The starting design was an 84-residue helical minibinder set against adenosylmethionine decarboxylase from Alphaproteobacteria. All structures and binding effects described here were computed, and none is an experimental result.

Target sequence: MQTNASHGEWAGLHLLIDFWDADNTDSLELCSAALRAAAEACGSTLLDLSIRKYGELGGVSGVGLLAESHISIHTWSEYRRASCDVYVCGQCDPYMCVPVLKKLFNTDRMKLTEIKRMLEFKA

Starting binder sequence: QKPNLVTDLFDKVKKEKTLEKMIKIVVNELKKYFKDNDEKAKKAVKLLKKMIKKYAKEHFKEASNDEIAATIVMIFVQVESKIQ

In silico complex, binder last:
Amino acid sequence: MQTNASHGEWAGLHLLIDFWDADNTDSLELCSAALRAAAEACGSTLLDLSIRKYGELGGVSGVGLLAESHISIHTWSEYRRASCDVYVCGQCDPYMCVPVLKKLFNTDRMKLTEIKRMLEFKA
Amino acid sequence: QKPNLVTDLFDKVKKEKTLEKMIKIVVNELKKYFKDNDEKAKKAVKLLKKMIKKYAKEHFKEASNDEIAATIVMIFVQVESKIQ
Repeated sequence: MQTNASHGEWAGLHLLIDFWDADNTDSLELCSAALRAAAEACGSTLLDLSIRKYGELGGVSGVGLLAESHISIHTWSEYRRASCDVYVCGQCDPYMCVPVLKKLFNTDRMKLTEIKRMLEFKA
Repeated sequence: QKPNLVTDLFDKVKKEKTLEKMIKIVVNELKKYFKDNDEKAKKAVKLLKKMIKKYAKEHFKEASNDEIAATIVMIFVQVESKIQ
């Protein structure tokens, strides 16, 4: 029986997702719930979530430890901006996080960068 | 004029006093979303309730009203995306 890793192409997919003109960047509760929903949507297992809001005008910063790696969020409420990253391996699909995060932030001004991790080493 | 369904639902849901009433709000929203397809609406409502029950067992005993409301709203978002 083979997995994606047994085909030797890559073992993890890392999405860097930036949002501009974002709503809800100051909501600890919605951001926390969104990370849980995103982890579920991509098929990952959330082991622990550490998330904080910094002051009344500050942003939200959070990291979810997944069995399959991690998900993170950092917002700048003053500027209505958010940066997220989703790194997962195995059978998880990190692209399933995108509709959840996009709906939370309610914006079309989004930039997504995909990075394939643990490509086979070439000497 | 930029409506935000997540913000609007969160504001409505967090005003309710019981989990039952919170669930009713998002169930009605799912039914509106899928009103031209009763089969999808029934599937979506069943999935929503299943997911809320799971989260309630794991997270709601120590959660604030706003945390519960946010969870219910984001489960609605996830179900909406999944049943497309």

The binder's fourth helix lay across a largely nonpolar patch on the target's helices, formed by L30, A33, A34, A37 and L104 and bordered by charged E29, R36, E40 and K103. Helix 3 ran beside target R36 and E40, while helix 1 and the N-terminal loop reached target L30, D23, N24 and N106. Each variant was made from the running best, initially this design. Swapped residues always belong to the binder, and their contact partners to the target.

The first variant combined D66Y and M74I in helix 4. D66 had sat against the like charge of target E29, and M74 against A33, A34 and L104. The result was a predicted loss. Y66 stayed on E29, while I74 exchanged L104 for L30, and binder Y55 and Q78 also shifted their contacts. A shorter, branched side chain may fit this patch less well than flexible methionine, though the tyrosine could share the blame.

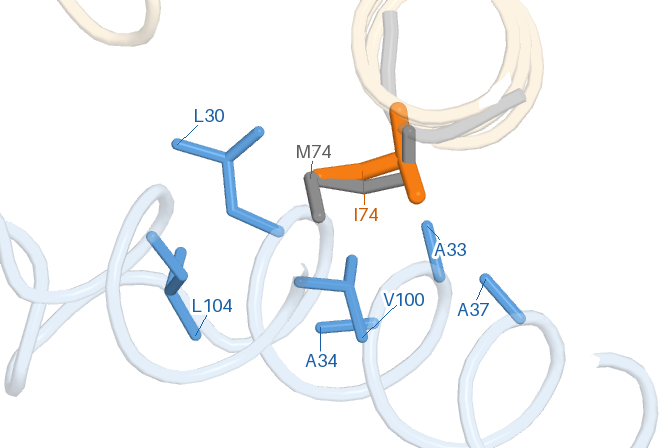
M74I is shown near target L30, A33, A34 and L104, with the old side chain gray, the new one orange and target residues blue. Here and below, any dashes link polar atoms that lie close in one sampled model; only those that persist from model to model count as bonds in the text.

V77A and E80V changed two neighbors of target K103: V77 had rested against it, and E80 had formed a salt bridge with it. This variant underperformed in silico. A77 kept its contact, but V80 only grazed the lysine. Removing the charge pair is the simplest explanation, since valine offers nothing to an ammonium group.

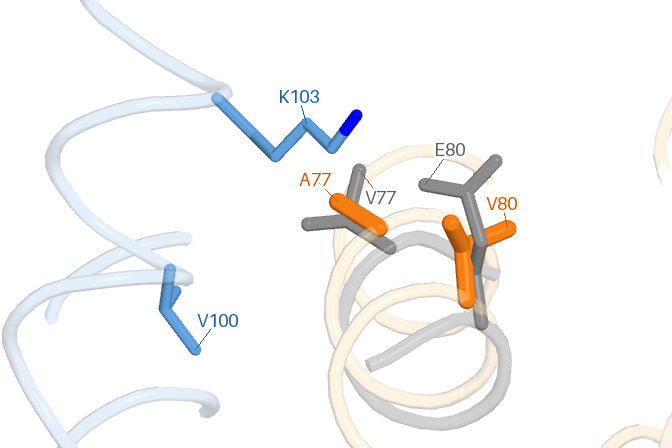
V77A and E80V appear beside target V100 and K103.

Next came H59D in helix 3, where histidine had leaned on target R36, with V77M at the K103 contact. The pair was predicted to impair binding severely. D59 made a salt bridge with R36 and M77 still met K103, while binder M74 slipped off L104 and Q78 off A41. The longer methionine may have unsettled helix 4. Evidently a new salt bridge need not make a better design.

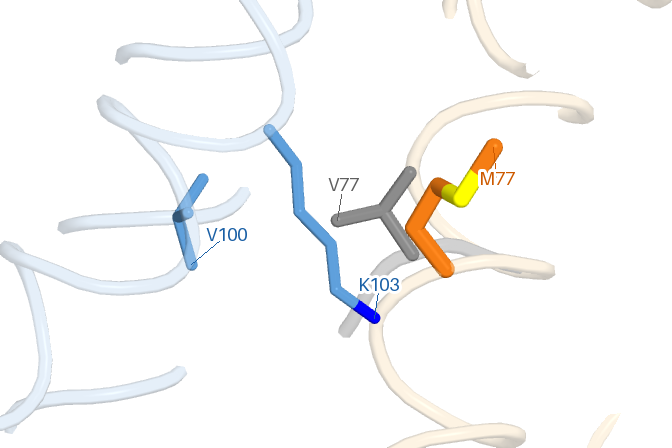
V77M is drawn with target V100 and K103.

N4M replaced a loop asparagine that hydrogen-bonded to target D23 and touched N106, and E80W replaced the salt-bridge partner of K103. A large predicted loss followed. The binder could not be placed reliably, so its new contacts are unknown. Both swaps put hydrophobic bulk where polar groups had been paired, which probably contributed.

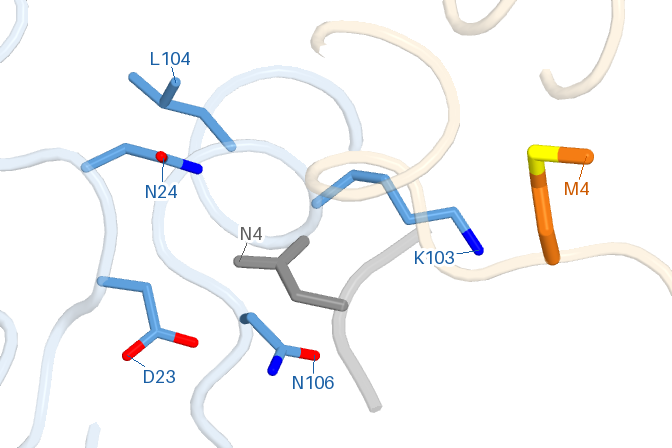
N4M, laid onto the earlier design's pose, is shown near target D23, N24 and N106.

K2E was tried with Y55L. K2 had lain near the like charge of target R80, touching N106 and hydrogen-bonding to its backbone, and Y55 had rested on R36. Predicted binding was essentially unchanged, and the starting design remained the running best. E2 bonded to N106 through its own backbone, L55 had no consistent partner, and binder K54 lost its salt bridge with E40. Either the lost contacts mattered little, or relief of the charge repulsion offset them.

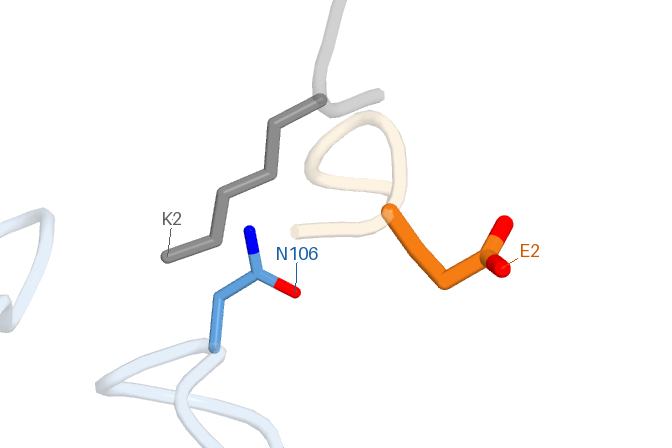
K2E is shown by target N106, with the old binder laid onto the new pose.

V6W altered a helix 1 valine lying against target L30 and K103, while T71V altered a helix 4 threonine that only brushed A33. Together they were expected to reduce affinity sharply. No dependable binding geometry emerged. Since valine is about the size of threonine, crowding by the tryptophan seems the likelier cause.

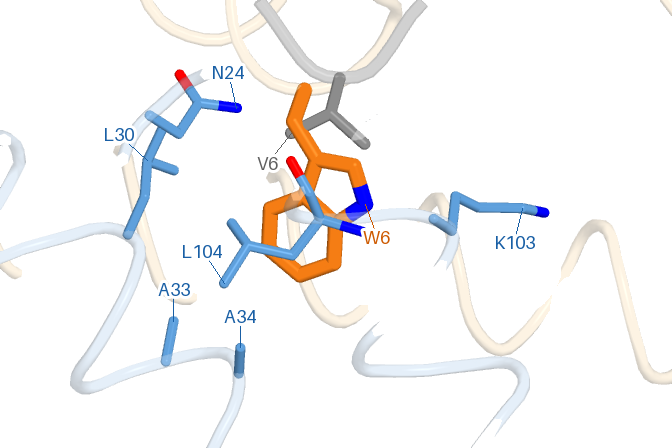
V6W appears among target N24, L30, K103 and L104.

In the T7N and A70V variant, the original threonine had hydrogen-bonded to target N24, and the alanine had sat against E29 and L30. It underperformed badly in silico, and its position on the target was uncertain. Alanine may be needed for helix 4 to approach closely, although asparagine could also have spoiled the hydrogen bond's geometry.

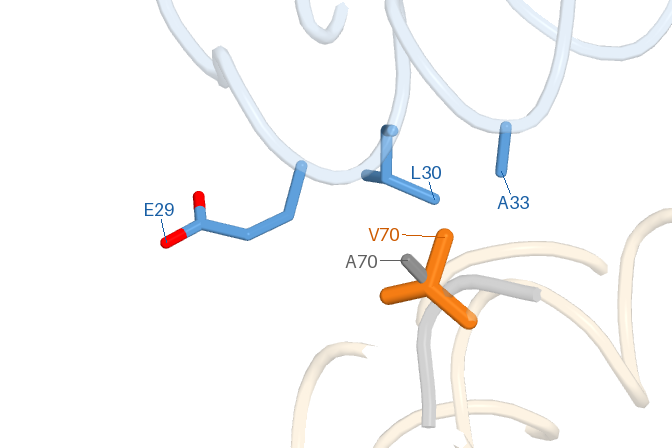
A70V is drawn facing target E29, L30 and A33.

H59Q and M74Y changed the histidine on target R36 and the methionine on A33, A34 and L104. The predicted loss was large. Q59 scarcely reached R36, whereas Y74 touched A33, A34, A37 and V100 and hydrogen-bonded to the backbones of V100 and L104. Meanwhile binder K54 parted from E40 and Y55 from R36. The ring may have won its contacts at the expense of helix 3, or glutamine may itself have loosened that helix's hold.

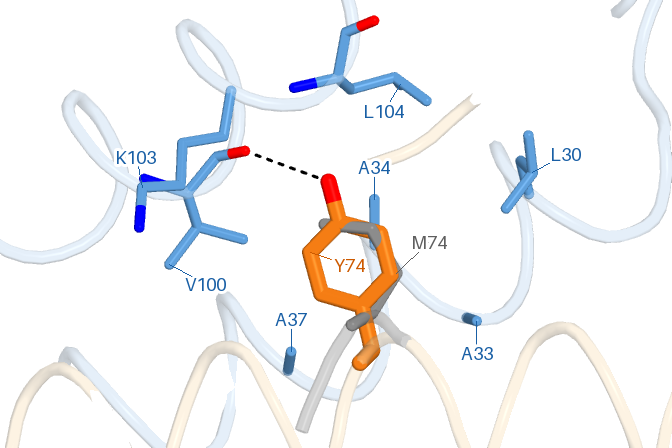
M74Y is shown with target A33, A34, A37, V100 and L104.

V6P, at the contact with target L30 and K103, came with E67Q, at a residue only marginally touching E29. These swaps were predicted to impair binding greatly. P6 kept K103 but lost L30, and Q67 remained peripheral. Proline lacks a backbone amide hydrogen and restricts the chain, so it may have disturbed helix 1 as well as giving up a nonpolar contact.

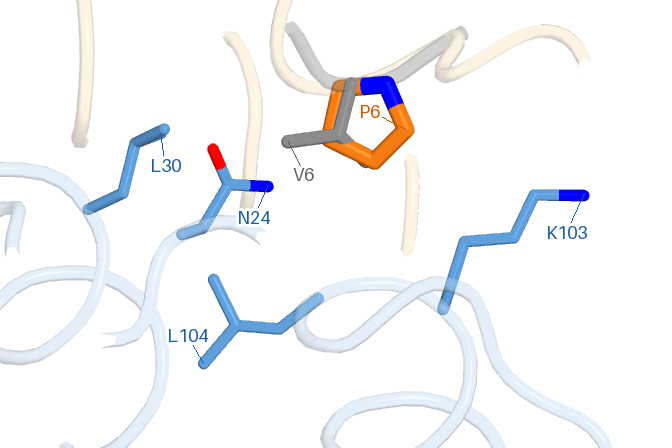
V6P appears near target L30, K103 and L104.

T7Y and V77D replaced the hydrogen-bond partner of target N24 and the valine against K103. Affinity was expected to fall steeply, and no trustworthy arrangement of the complex was found. Tyrosine may be too long for threonine's role, and aspartate, even near a lysine, may be costly to strip of water.

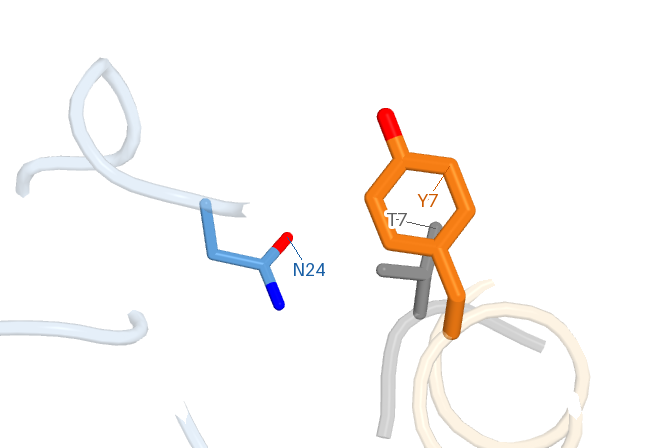
T7Y, laid onto the earlier design's pose, is shown beside target N24.

H59Y was paired with Q78L. H59 had touched target R36, and Q78 had lain over A37, E40 and A41. This brought a predicted gain, and both swaps entered the running best. Y59 stayed on R36, and L78 on E40 and A41. Binder M51 now touched E40, Y55 hydrogen-bonded to it, and S81 reached P99. A broad aromatic ring suits arginine, and leucine suits alanine and the carbon stem of glutamate, so either swap could have improved the fit.

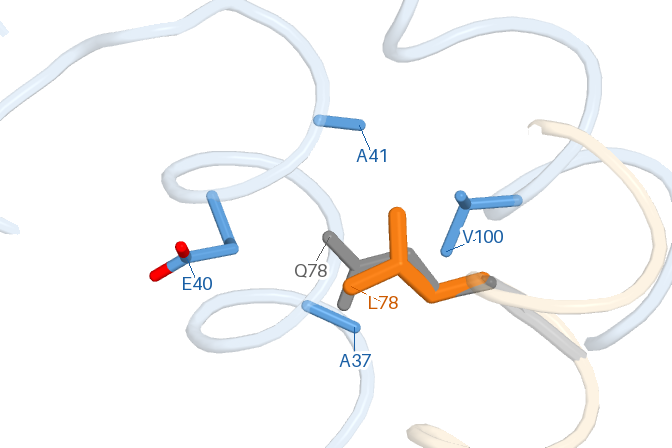
Q78L is drawn with target A37, E40, A41 and V100.

On that background, M74L changed the contact with target A33, A34 and L104, and L78K the contact with E40 and A41. The variant fell far short of the running best in silico. L74 no longer reached L104, and K78 kept its neighbors without forming a salt bridge to E40. Leucine's different shape and an unpaired charge at the interface are both plausible costs.

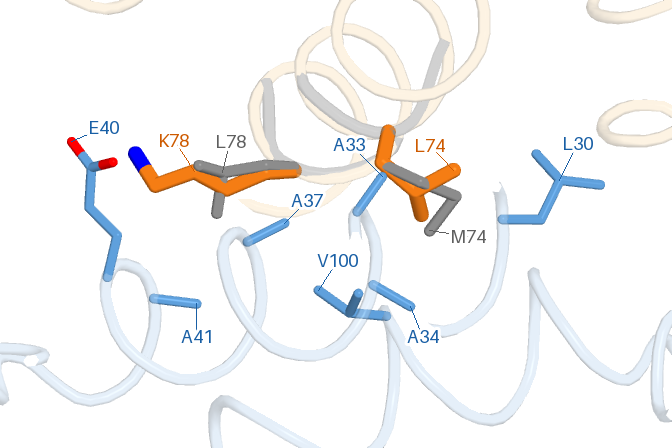
M74L and L78K appear opposite target A33, A34, E40 and A41.

V6W was then combined with T71W. In the running best, V6 nestled against target L30, K103 and L104, while T71 skimmed A33. The outcome was a large predicted loss, with no well-defined placement of the binder. Both variants carrying W6 had now fared alike, which suggests limited room there, although each also changed position 71.

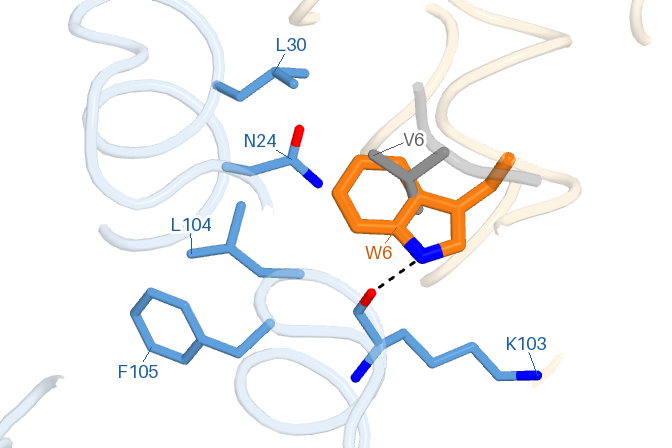
V6W is shown among target L30, K103, L104 and F105.

V6L and F10K changed that same valine and the helix 1 phenylalanine resting on target L30. They were expected to reduce affinity. L6 retained only L104, and K10 still touched L30. In the binder's loop, P3 lost its backbone hydrogen bond to N106, and N4 switched from D23 to N24. Altered packing in helix 1 appears to have displaced the adjoining loop.

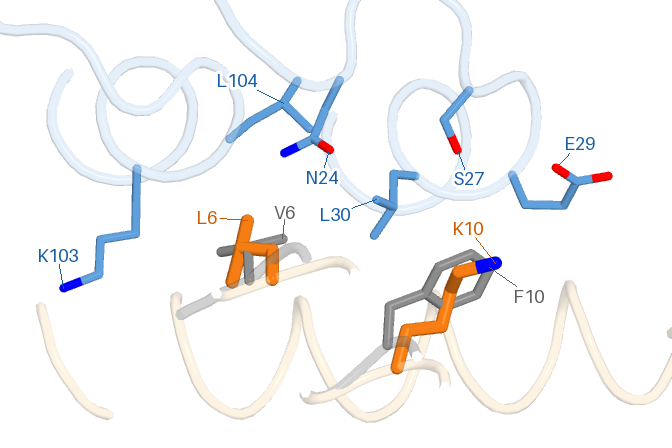
V6L and F10K are drawn near target N24, L30, K103 and L104.

M51I and V77I placed isoleucines at the contacts with target E40 and K103, respectively. Computed binding hardly moved, and neither swap was kept. Both residues held their partners, binder K82 reached M96, and Y55 bonded to the backbone of R36. Binder M74 lost L104, so that contact alone probably does not explain the earlier losses involving position 74.

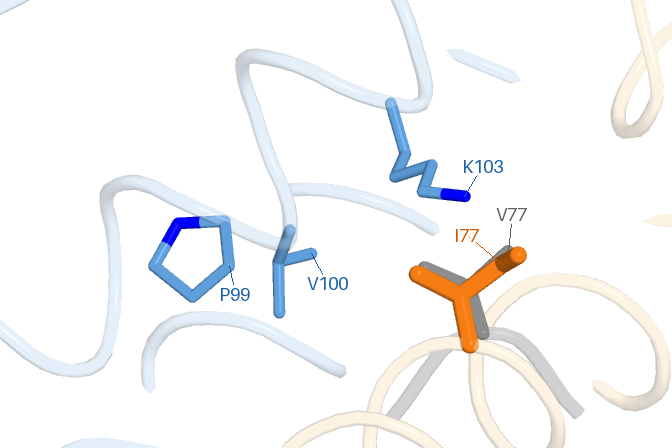
V77I appears beside target P99, V100 and K103.

M74E and L78W replaced the methionine over target A33, A34 and L104 and the leucine over E40 and A41. They were predicted to impair binding heavily, and the docking became uncertain. Burying a carboxylate on a nonpolar patch is usually unfavorable, and tryptophan may have added crowding one turn along the helix.

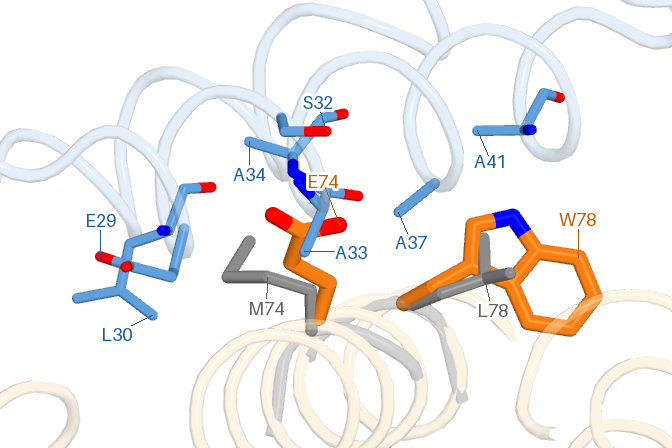
M74E and L78W, laid onto the earlier design's pose, are shown with target A33, A34, A37 and A41.

T71I enlarged the residue at the fringe of target A33, and S81T the one touching P99. Predicted affinity stayed about level, so the running best was retained. I71 still made only glancing contact, and T81 remained on P99. Binder Y55 gained packing against E40 and Y59 a hydrogen bond to R36, without evident benefit. Both swapped sites seem to tolerate a little extra bulk.

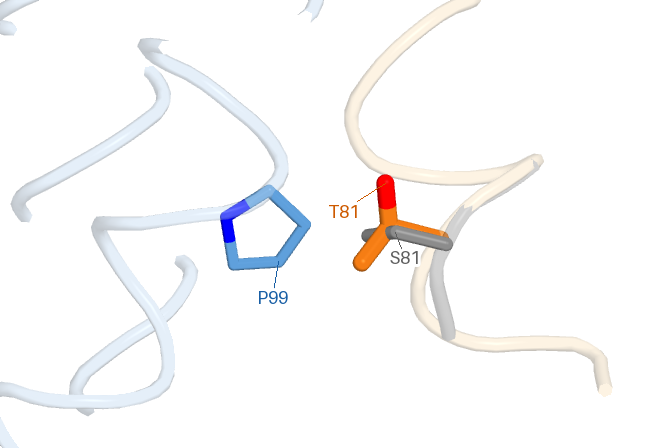
S81T is drawn next to target P99.

K2F removed the lysine that touched target N106 and bonded to its backbone, while A70K replaced the alanine against E29 and L30. This variant underperformed by a wide margin in silico, leaving no credible pose to inspect. Although E29 offered an opposite charge, lysine probably lacked room, consistent with the variant carrying A70V. A cost from F2 cannot be excluded.

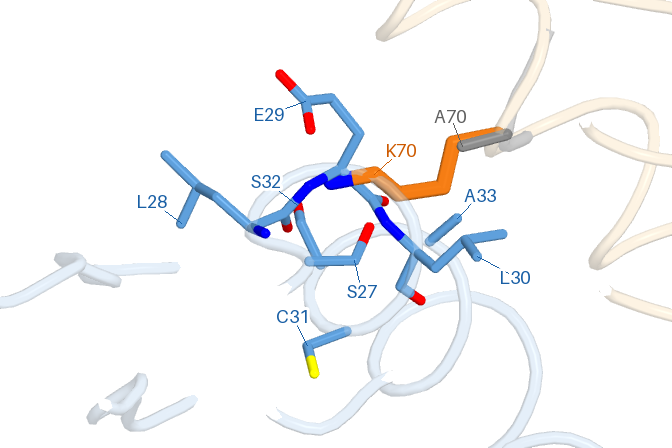
A70K, laid onto the earlier design's pose, is shown near target E29, L30 and A33.

Y33T changed a residue in the binder's helix 2 with no lasting target contact, and T71D changed the threonine that grazed target A33. The pair was predicted to improve binding and became the running best. Binder T33 still had no regular partner, but D71 formed a salt bridge with R36, while Y55 lost its hydrogen bond to E40. The new charge pair is the likeliest reason, though an indirect effect of Y33T remains possible.

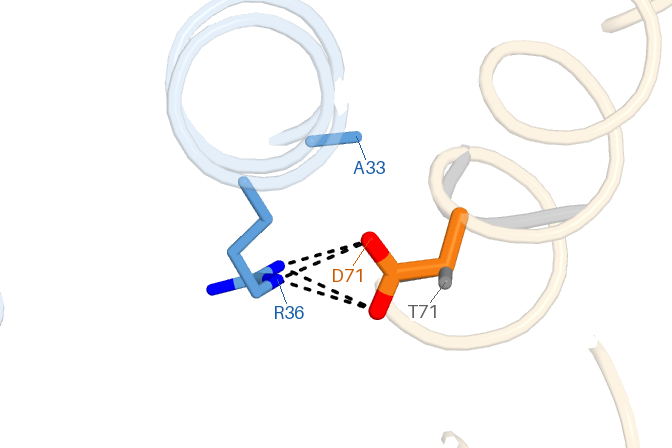
T71D appears with target A33 and R36.

The overall best design thus carried Y33T, H59Y, T71D and Q78L. It far outperformed the start in silico, and its interface was predicted with confidence.

Final binder sequence: QKPNLVTDLFDKVKKEKTLEKMIKIVVNELKKTFKDNDEKAKKAVKLLKKMIKKYAKEYFKEASNDEIAADIVMIFVLVESKIQ

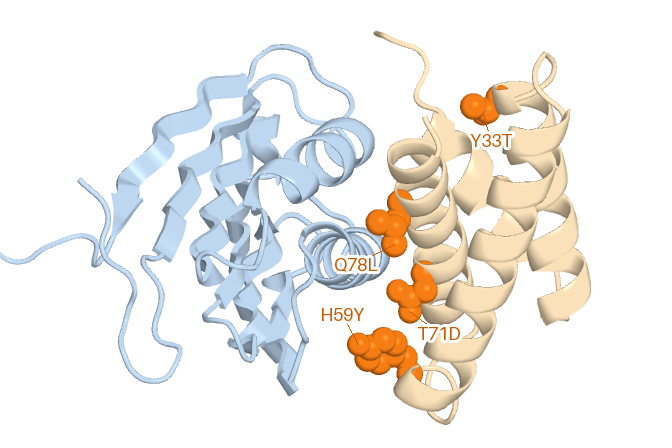
The final complex shows the target in pale blue and the binder in pale orange, with the side chains from Y33T, H59Y, T71D and Q78L as orange spheres.

Because swaps came in pairs, the preferences of single positions are inferences. The predictions favor a binder whose helix 4 covers the target's nonpolar patch with closely fitted side chains: small A70 against L30, flexible M74 over A33, A34 and L104, valine or isoleucine at 77 beside K103, and L78 over E40 and A41. Around that core, they favor acidic D71 and E80 facing target R36 and K103, with aromatic Y59 on R36. Binder M51, K54 and Y55 line target E40 but appear more forgiving. At the other end, the favored design keeps compact V6 and nonpolar F10 on target L30, and short polar N4 and T7 bonded to D23 and N24. The predictions discourage extra bulk at binder positions 6 and 70, proline at 6, replacing methionine at 74, charge at 74, 77 or 78, and trading the polar contacts at 4, 7 and 80 for hydrophobic ones.